# Reading a nanobody interface on a sulfur carrier protein

The surface covered by this nanobody had two kinds of chemistry side by side: a largely hydrophobic patch formed by strands and nearby loops, and a group of acidic side chains. It belonged to the molybdopterin synthase sulfur carrier subunit from Basidiomycota. None of the binders was ever made or assayed, so every structure and binding effect here is a prediction.

The target sequence: MSRPTITVLYFASASTATGLTTETVPIPESGQTLSELATILTARHPNASNLKEILDSSQWSVDCEMIDEPEKLVLKGGEEVAVICPVSGG

The starting nanobody, a VHH of 117 residues: EVQLVESGGGLVQPGRSLTLSCAASGSISSYYAMGWYRQAPGKQRELVAAILISGTKYADSVKGRFTISRDNAKNSIYLQMNSLRPEDTALYYCARIDFGGGFKRYWGQGTQVTVSS

This is the structural model for those sequences.
Amino acid sequence: MSRPTITVLYFASASTATGLTTETVPIPESGQTLSELATILTARHPNASNLKEILDSSQWSVDCEMIDEPEKLVLKGGEEVAVICPVSGG
Amino acid sequence: EVQLVESGGGLVQPGRSLTLSCAASGSISSYYAMGWYRQAPGKQRELVAAILISGTKYADSVKGRFTISRDNAKNSIYLQMNSLRPEDTALYYCARIDFGGGFKRYWGQGTQVTVSS
Repeated sequence: MSRPTITVLYFASASTATGLTTETVPIPESGQTLSELATILTARHPNASNLKEILDSSQWSVDCEMIDEPEKLVLKGGEEVAVICPVSGG
Repeated sequence: EVQLVESGGGLVQPGRSLTLSCAASGSISSYYAMGWYRQAPGKQRELVAAILISGTKYADSVKGRFTISRDNAKNSIYLQMNSLRPEDTALYYCARIDFGGGFKRYWGQGTQVTVSS
């Protein structure tokens, strides 16, 4: 319980795949690189068989800002991370 | 089309209060965030306060002094700004972020807040 958390928002196909609109996800105290989050979320939802493909094709926003280079952003805790699915591609 | 109309800016003395209002109209998704950003001369636009889907957030510089609220019946958000300081001087923008069809951000035209003796 001492770990920081983030809130993940799911929309469109990501929401359908997880069955959720939101999820609280613990992250390491040292931080969590945004680009690694897809692997973490996929592992949390083993029954969502298409979630990895959805996340790999999605963009991300953090606290309502689109993130161009998710490999460079480190989450510290308290952020709202949204999965932004491709428009017509689902 | 989403339209945002801000009001409530003005010139006030340090320590005083102002309330900013933003009314939203147009086609509206149920999955959106709204908030206030500000831009002081020579600085980048920064988030002041937001009603996110997961809760509210405030910039550290305004915590305890500013309060964001929403009136769903009027499709409006408000920013109560107390204990104003000269460094709060900025052009304040209402923003709406829709997530339903990708990421779309809408801006109002801004309302000036000037805090000066």

Residues are numbered sequentially along each chain, not by an antibody scheme. At the start, the binder's CDR2 loop lay against the target's Thr7, Leu9, Asp63 and Glu80. CDR3 covered the target's Phe11, Ser61, Ala82 and Ile84, along with the loop from Cys64 to Met66. CDR1 also touched target Phe11, and the binder's framework residue Tyr37 formed a hydrogen bond with target Glu65. In each trial, a script mutated the best design so far, called the working design.

## Where the binder's loops met the hydrophobic patch

Trial 1 combined Ile53Thr/Gly102Tyr. In CDR2, Ile53 had rested on the target's Leu9 and made a backbone hydrogen bond to its Glu80, while Gly102 in CDR3 only grazed target Ile84 and Cys85. The pair was predicted to impair binding and was dropped. No reliable binding pose emerged. A polar threonine may have suited Leu9 poorly, or the tyrosine may have lacked room, but the two effects could not be separated.

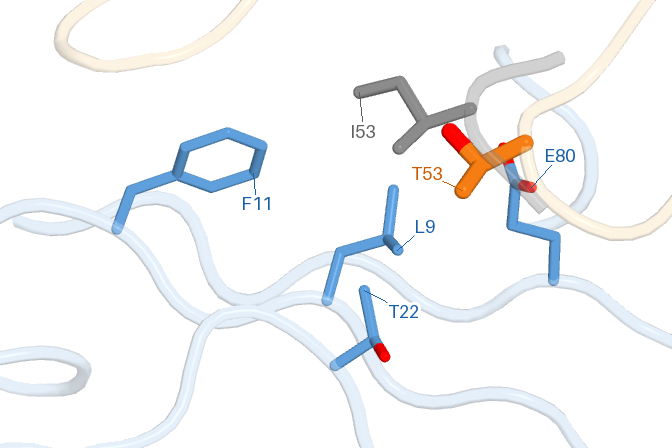
Ile53Thr, with the old side chain in gray, the new one in orange, and target residues Leu9, Phe11, Thr22 and Glu80 in blue. Throughout, dashed lines are the polar contacts of just the one model drawn; the text goes by what most predictions agree on, which may be fewer bonds.

Trial 2, Ile53Leu/Phe103Val, changed the same isoleucine together with a CDR3 ring that lay across the target's Ser61, Cys64, Met66 and Ile84. This variant came out behind in the prediction. It could not be placed on the target with confidence. Valine plausibly covered too little of the patch, though leucine's different branching may also have mattered.

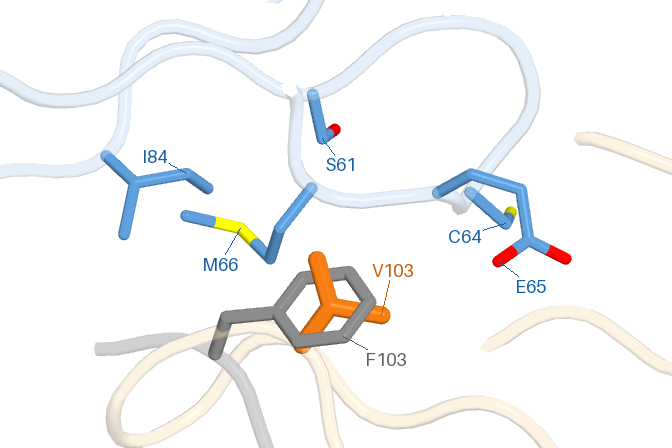
Phe103Val beside target residues Ser61, Cys64, Glu65, Met66 and Ile84.

In trial 3, Tyr31Ile replaced the CDR1 tyrosine that leaned on the target's Phe11. The mutation was predicted to be neutral and was not kept. Isoleucine still touched Phe11, and the binder's Ile53 gained a contact with target Glu80. An aromatic ring was apparently dispensable at position 31.

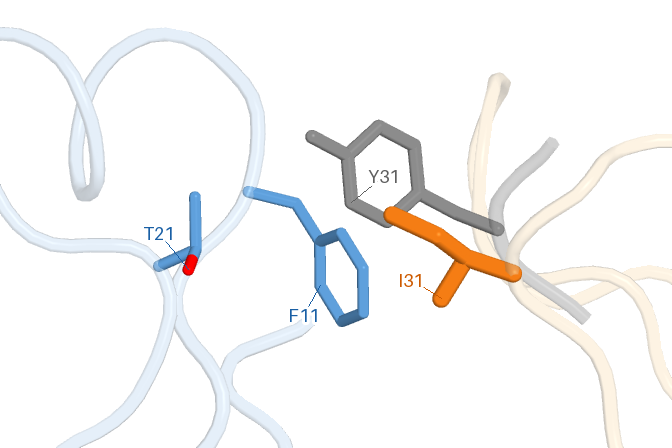
Tyr31Ile near target residues Phe11 and Thr21.

Trial 4 tested Phe103Ile alone, exchanging the ring that spanned the target's Ser61, Cys64, Met66 and Ile84. Predicted binding was weaker, so the starting sequence remained the working design. Isoleucine reached only Met66. Being hydrophobic seemed insufficient here, probably because a compact, branched side chain cannot cover the area of a flat ring.

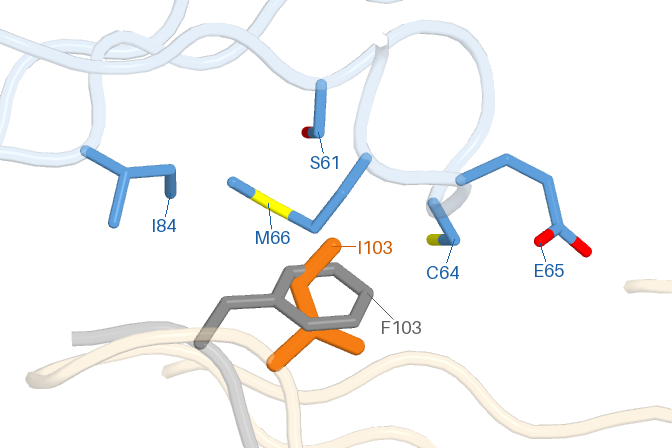
Phe103Ile with the target's Ser61, Cys64, Glu65, Met66 and Ile84.

## Around the target's acidic residues

Trial 5 introduced Leu52Arg/Arg105Lys. Leu52 in CDR2 had sat against the target's Glu80. Arg105 in CDR3 had formed a salt bridge with target Glu65 and a hydrogen bond to the backbone of target Cys64. The pair was predicted to improve binding and became the working design.

Arg52 kept the Glu80 contact while adding a salt bridge to the target's Asp63 and a hydrogen bond to its Gly78 backbone. Lys105 preserved the interactions of the arginine it replaced, and the binder's Phe103 now touched Glu65 too. Arg52 was the likelier contributor, since its long stem can pack while its charged tip pairs with an acid, but neither mutation was tested alone.

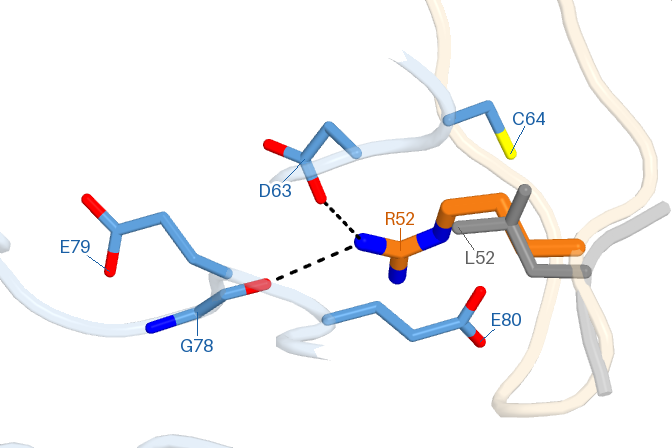
Leu52Arg among target residues Asp63, Cys64, Gly78, Glu79 and Glu80.

Ser54Arg, in trial 6, altered a CDR2 serine that nestled against the target's Thr7 and Glu80, hydrogen bonding to the latter through both backbone and side chain. It was predicted to weaken binding severely and was discarded. No dependable pose was found. Arginine was probably too bulky for a place where a small hydroxyl fitted, however attractive the nearby negative charge.

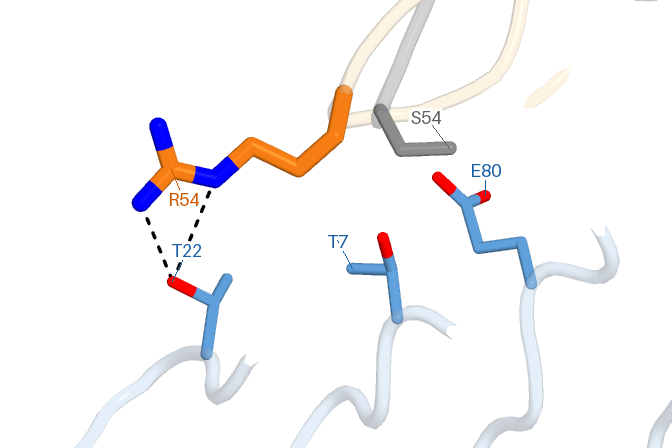
Ser54Arg with target residues Thr7, Thr22 and Glu80.

Trial 7 made Lys57Asn, at a CDR2 lysine that formed a salt bridge with the target's Asp63. The change was predicted to be deleterious. Asparagine, shorter and uncharged, found no lasting partner on the target. Hydrogen bonds also disappeared from binder Tyr37 to target Glu65, and from binder Arg52 and Lys105 to the target's backbone. The salt bridge may therefore have helped to seat the wider interface.

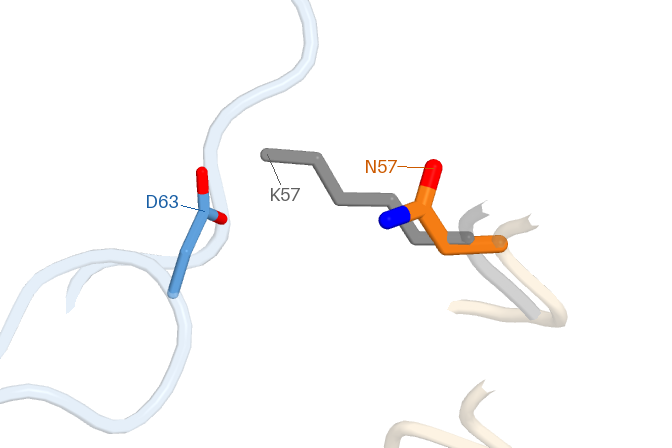
Lys57Asn and the target's Asp63.

## The target's Asp63 to Met66 loop and neighboring strands

In trial 8, Phe103Tyr added a hydroxyl to the ring lying on the target's Ser61, Cys64, Glu65, Met66 and Ile84. Predicted binding was about the same, and phenylalanine stayed. Tyrosine held these contacts except for Glu65, and it formed a hydrogen bond to the Cys64 backbone while the binder's Lys105 lost its own. That looked like an even trade, with either ring able to cover the patch.

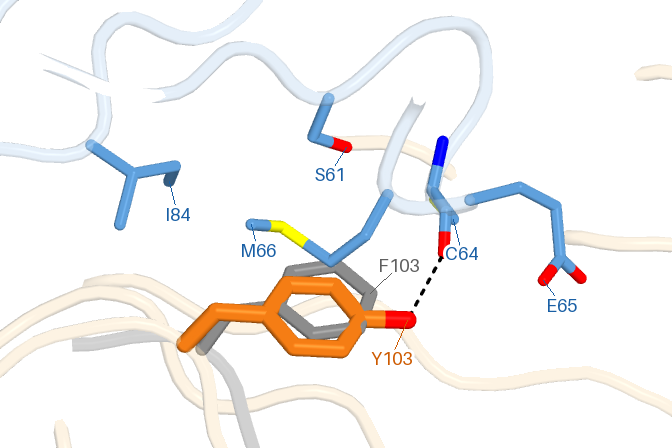
Phe103Tyr alongside target residues Ser61, Cys64, Glu65, Met66 and Ile84.

Trial 9, Lys57Arg, returned to the lysine paired with the target's Asp63. The variant came out behind in the prediction, and lysine was retained. Arginine made the same salt bridge, but binder Lys105 lost its hydrogen bond to target Cys64, this time with no replacement. Positive charge alone seemed not to be enough, and arginine's larger head may have shifted the fit.

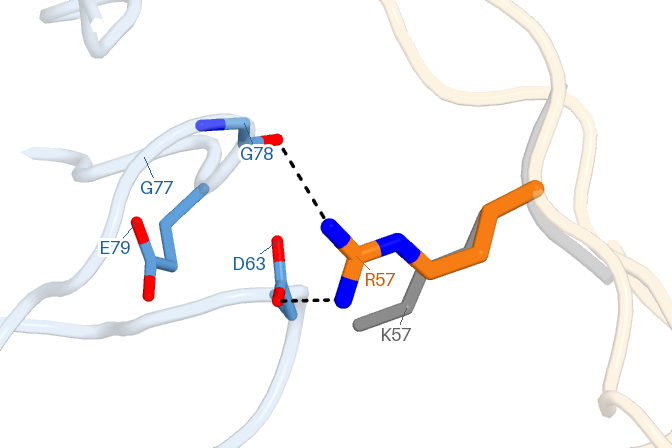
Lys57Arg with target residues Asp63, Gly77, Gly78 and Glu79.

Phe99Leu followed in trial 10, at a CDR3 ring seated against the target's Phe11, Ala82 and Ile84. It was predicted to impair binding and was set aside. Leucine maintained only the Phe11 contact, suggesting that the full ring was needed to reach the strand carrying Ala82 and Ile84.

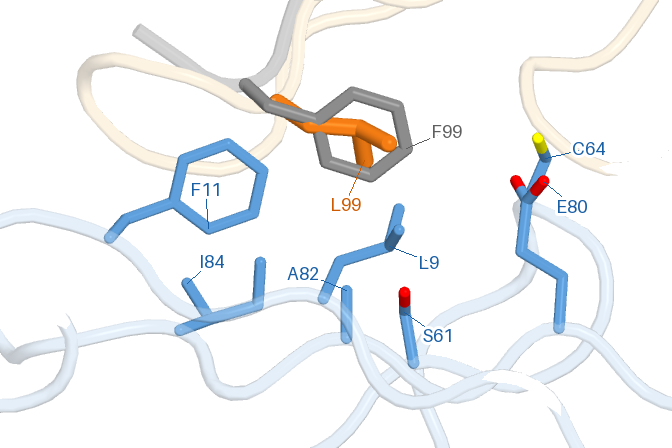
Phe99Leu among target residues including Phe11, Ala82 and Ile84.

## CDR2 and the margins of the interface

Trial 11 paired Thr56Ile/Lys104His, in CDR2 and CDR3 respectively. Neither original residue had a persistent contact with the target. The combination was predicted to strengthen binding, and both mutations were carried forward. The new residues made no persistent contact either, so the contacts did not explain the gain. An effect on loop shape was one possibility.

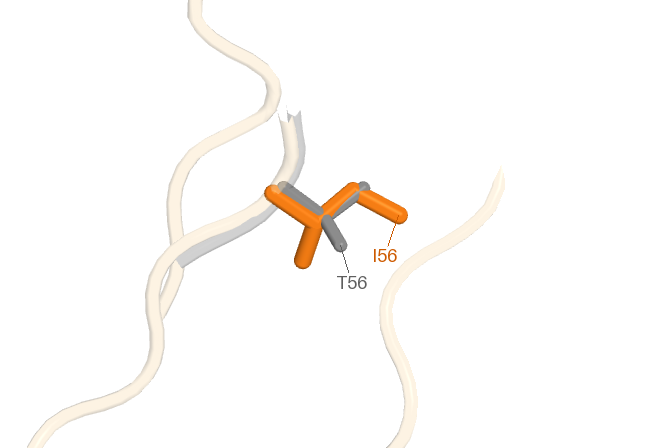
Thr56Ile, with no target residue close enough to be drawn.

Trial 12 applied Ile53Pro/Ser54Gly to the CDR2 neighbors that touched the target's Leu9 and Thr7 and hydrogen bonded to its Glu80. Predicted binding was far weaker. Proline still met Leu9 but, having no backbone NH, lost the bond to Glu80. Glycine kept its backbone bond while giving up serine's packing and hydroxyl bond.

The binder's Arg52 gained a salt bridge with Glu80 but lost its bond to target Gly78, and binder Tyr37 let go of target Glu65. Putting a rigid residue beside a very flexible one probably disturbed the way CDR2 met the strand.

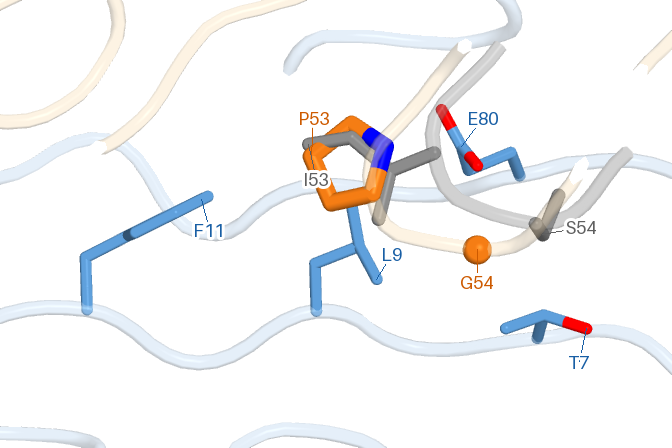
Ile53Pro/Ser54Gly with target residues Thr7, Leu9, Phe11 and Glu80.

In trial 13, Ile53Asn changed only the isoleucine, with its contact to target Leu9 and backbone bond to target Glu80. The variant came out far behind in the prediction. Both interactions survived, and binder Tyr31 even gained a contact with Leu9, so lost contacts were not the explanation. More likely, a polar amide paid a price for shedding water beside a leucine that could offer its side chain no hydrogen bond.

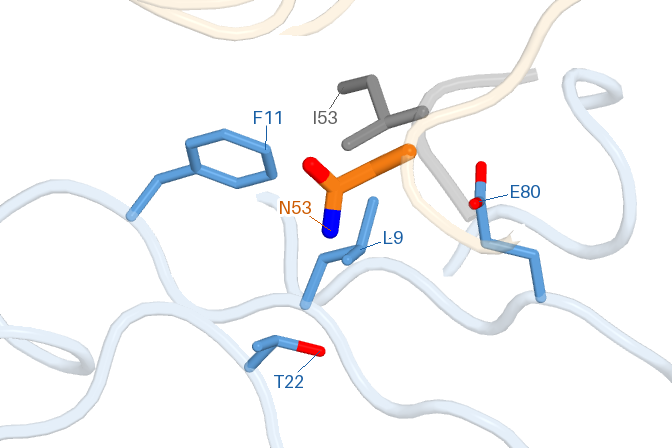
Ile53Asn near the target's Leu9, Phe11, Thr22 and Glu80.

## Around the target's Phe11, Asp63 and Cys64

Trial 14 made Tyr31Phe/Ile97Leu. Tyr31 had touched the target's Phe11, and Ile97 in CDR3 had touched its Cys64. The pair was predicted to be strongly deleterious and was not adopted. Each new residue kept the same partner, and the only loss was the contact between binder Phe103 and target Glu65, which hardly accounted for so large an effect. Since position 31 had tolerated isoleucine, altered branching at position 97 was a reasonable but unproven suspect.

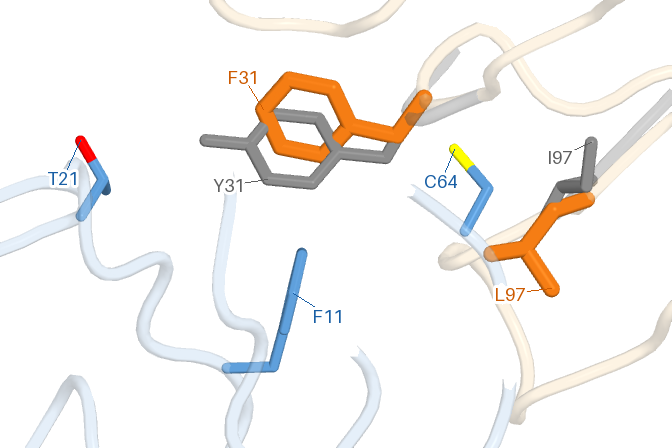
Tyr31Phe/Ile97Leu with target residues Phe11, Thr21 and Cys64.

Arg52Leu/Gly102Leu came in trial 15. Arg52 had engaged the target's Asp63, Gly78 and Glu80, whereas Gly102 just brushed its Ile84 and Val87. Together the mutations were predicted to weaken binding greatly. Leu52 lay against target Asp63, Cys64 and Glu80 without the salt bridge or hydrogen bond, and Leu102 met Val87.

Elsewhere in the binder, Lys57 picked up a bond to the target's Gly78 backbone, Phe99 reached its Cys64, and Phe103 lost its Glu65. The added packing apparently could not replace arginine's polar interactions, although losing a flexible glycine may also have strained CDR3.

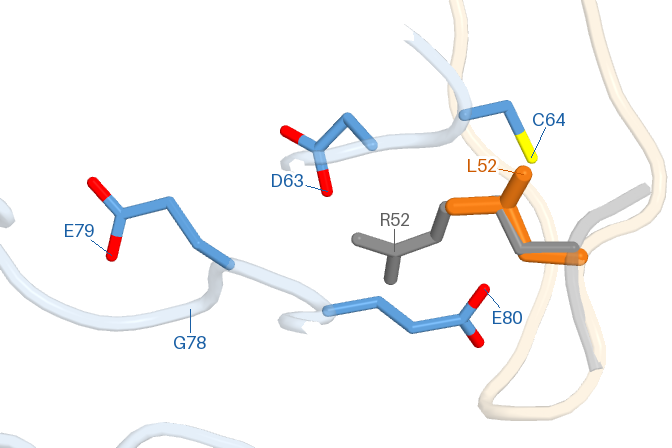
Arg52Leu beside target residues Asp63, Cys64, Gly78, Glu79 and Glu80.

Trial 16, Arg52Asn/Phe103Leu, changed both the arginine bridged to target Asp63 and the ring covering target Ser61, Cys64 to Met66, and Ile84. Predicted binding was much weaker, leaving the working design unchanged. The variant had no trustworthy pose. Lost charge at position 52 and lost ring area at 103 both fitted earlier trials, but their shares were unknown.

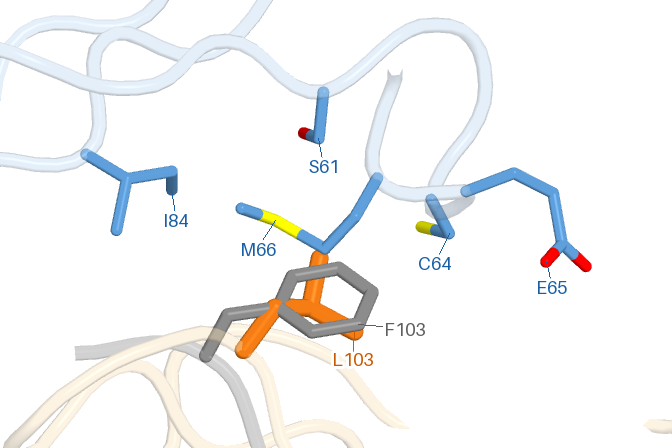
Phe103Leu with target residues Ser61, Cys64, Glu65, Met66 and Ile84.

In trial 17, Tyr31Gln put a flexible polar side chain in place of the ring resting on the target's Phe11. The mutation was predicted to be beneficial and was kept. Glutamine had no consistent contact with the target, so no new interaction explained the result. Perhaps the Phe11 contact was worth little at this position, and glutamine sat more comfortably in water.

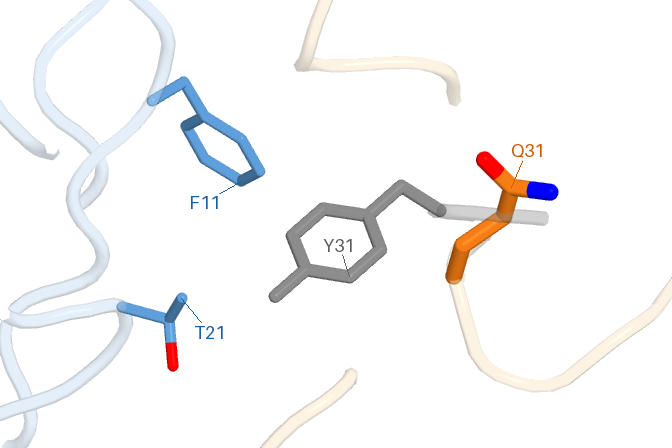
Tyr31Gln with the target's Phe11 and Thr21.

## The whole interface

The best design carried Tyr31Gln/Leu52Arg/Thr56Ile/Lys104His/Arg105Lys. It came out far ahead of the starting nanobody in the prediction, with a confidently modelled interface.

Its sequence: EVQLVESGGGLVQPGRSLTLSCAASGSISSQYAMGWYRQAPGKQRELVAAIRISGIKYADSVKGRFTISRDNAKNSIYLQMNSLRPEDTALYYCARIDFGGGFHKYWGQGTQVTVSS

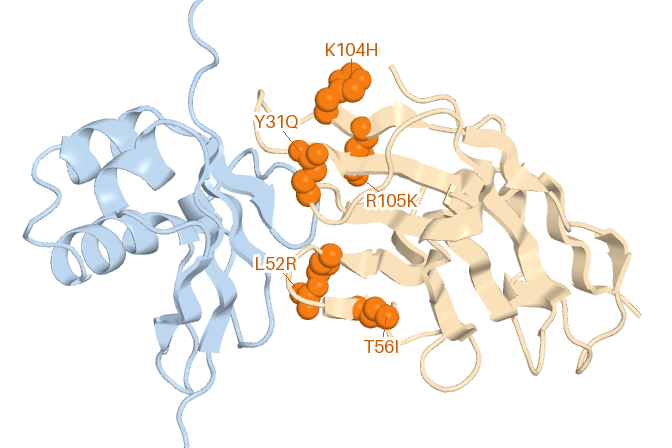
The final complex, with the target in pale blue, the binder in pale orange, and side chains that differ from the start as orange spheres.

On the target's hydrophobic patch, the predictions favored broad aromatic rings. The binder's Phe99 covered target Phe11, Ala82 and Ile84, while phenylalanine or tyrosine at 103 covered target Ser61, Cys64, Met66 and Ile84. Isoleucine was preferred at binder position 53, against target Leu9. Ile97 and Gly102 were the safer choices in CDR3, though each was changed only alongside another mutation.

Toward the target's acids, the predictions favored particular polar shapes: arginine at binder position 52 and lysine at 57 for target Asp63, and a small serine at 54 for target Glu80, with the backbone of 53 and 54 free to hydrogen bond. The binder's Tyr37 and Lys105 served target Glu65. Outside the steady contacts, the binder fared better in the predictions with glutamine at 31 and with Ile56 and His104 as a pair.

The changes to avoid, according to these predictions, were smaller aliphatic residues at binder positions 99 and 103, polar residues or proline at 53, bulk at 54, and loss of positive charge at 52 or 57. Even arginine was disfavored at 57, which suggested that this surface wanted the shape of a side chain matched as well as its charge.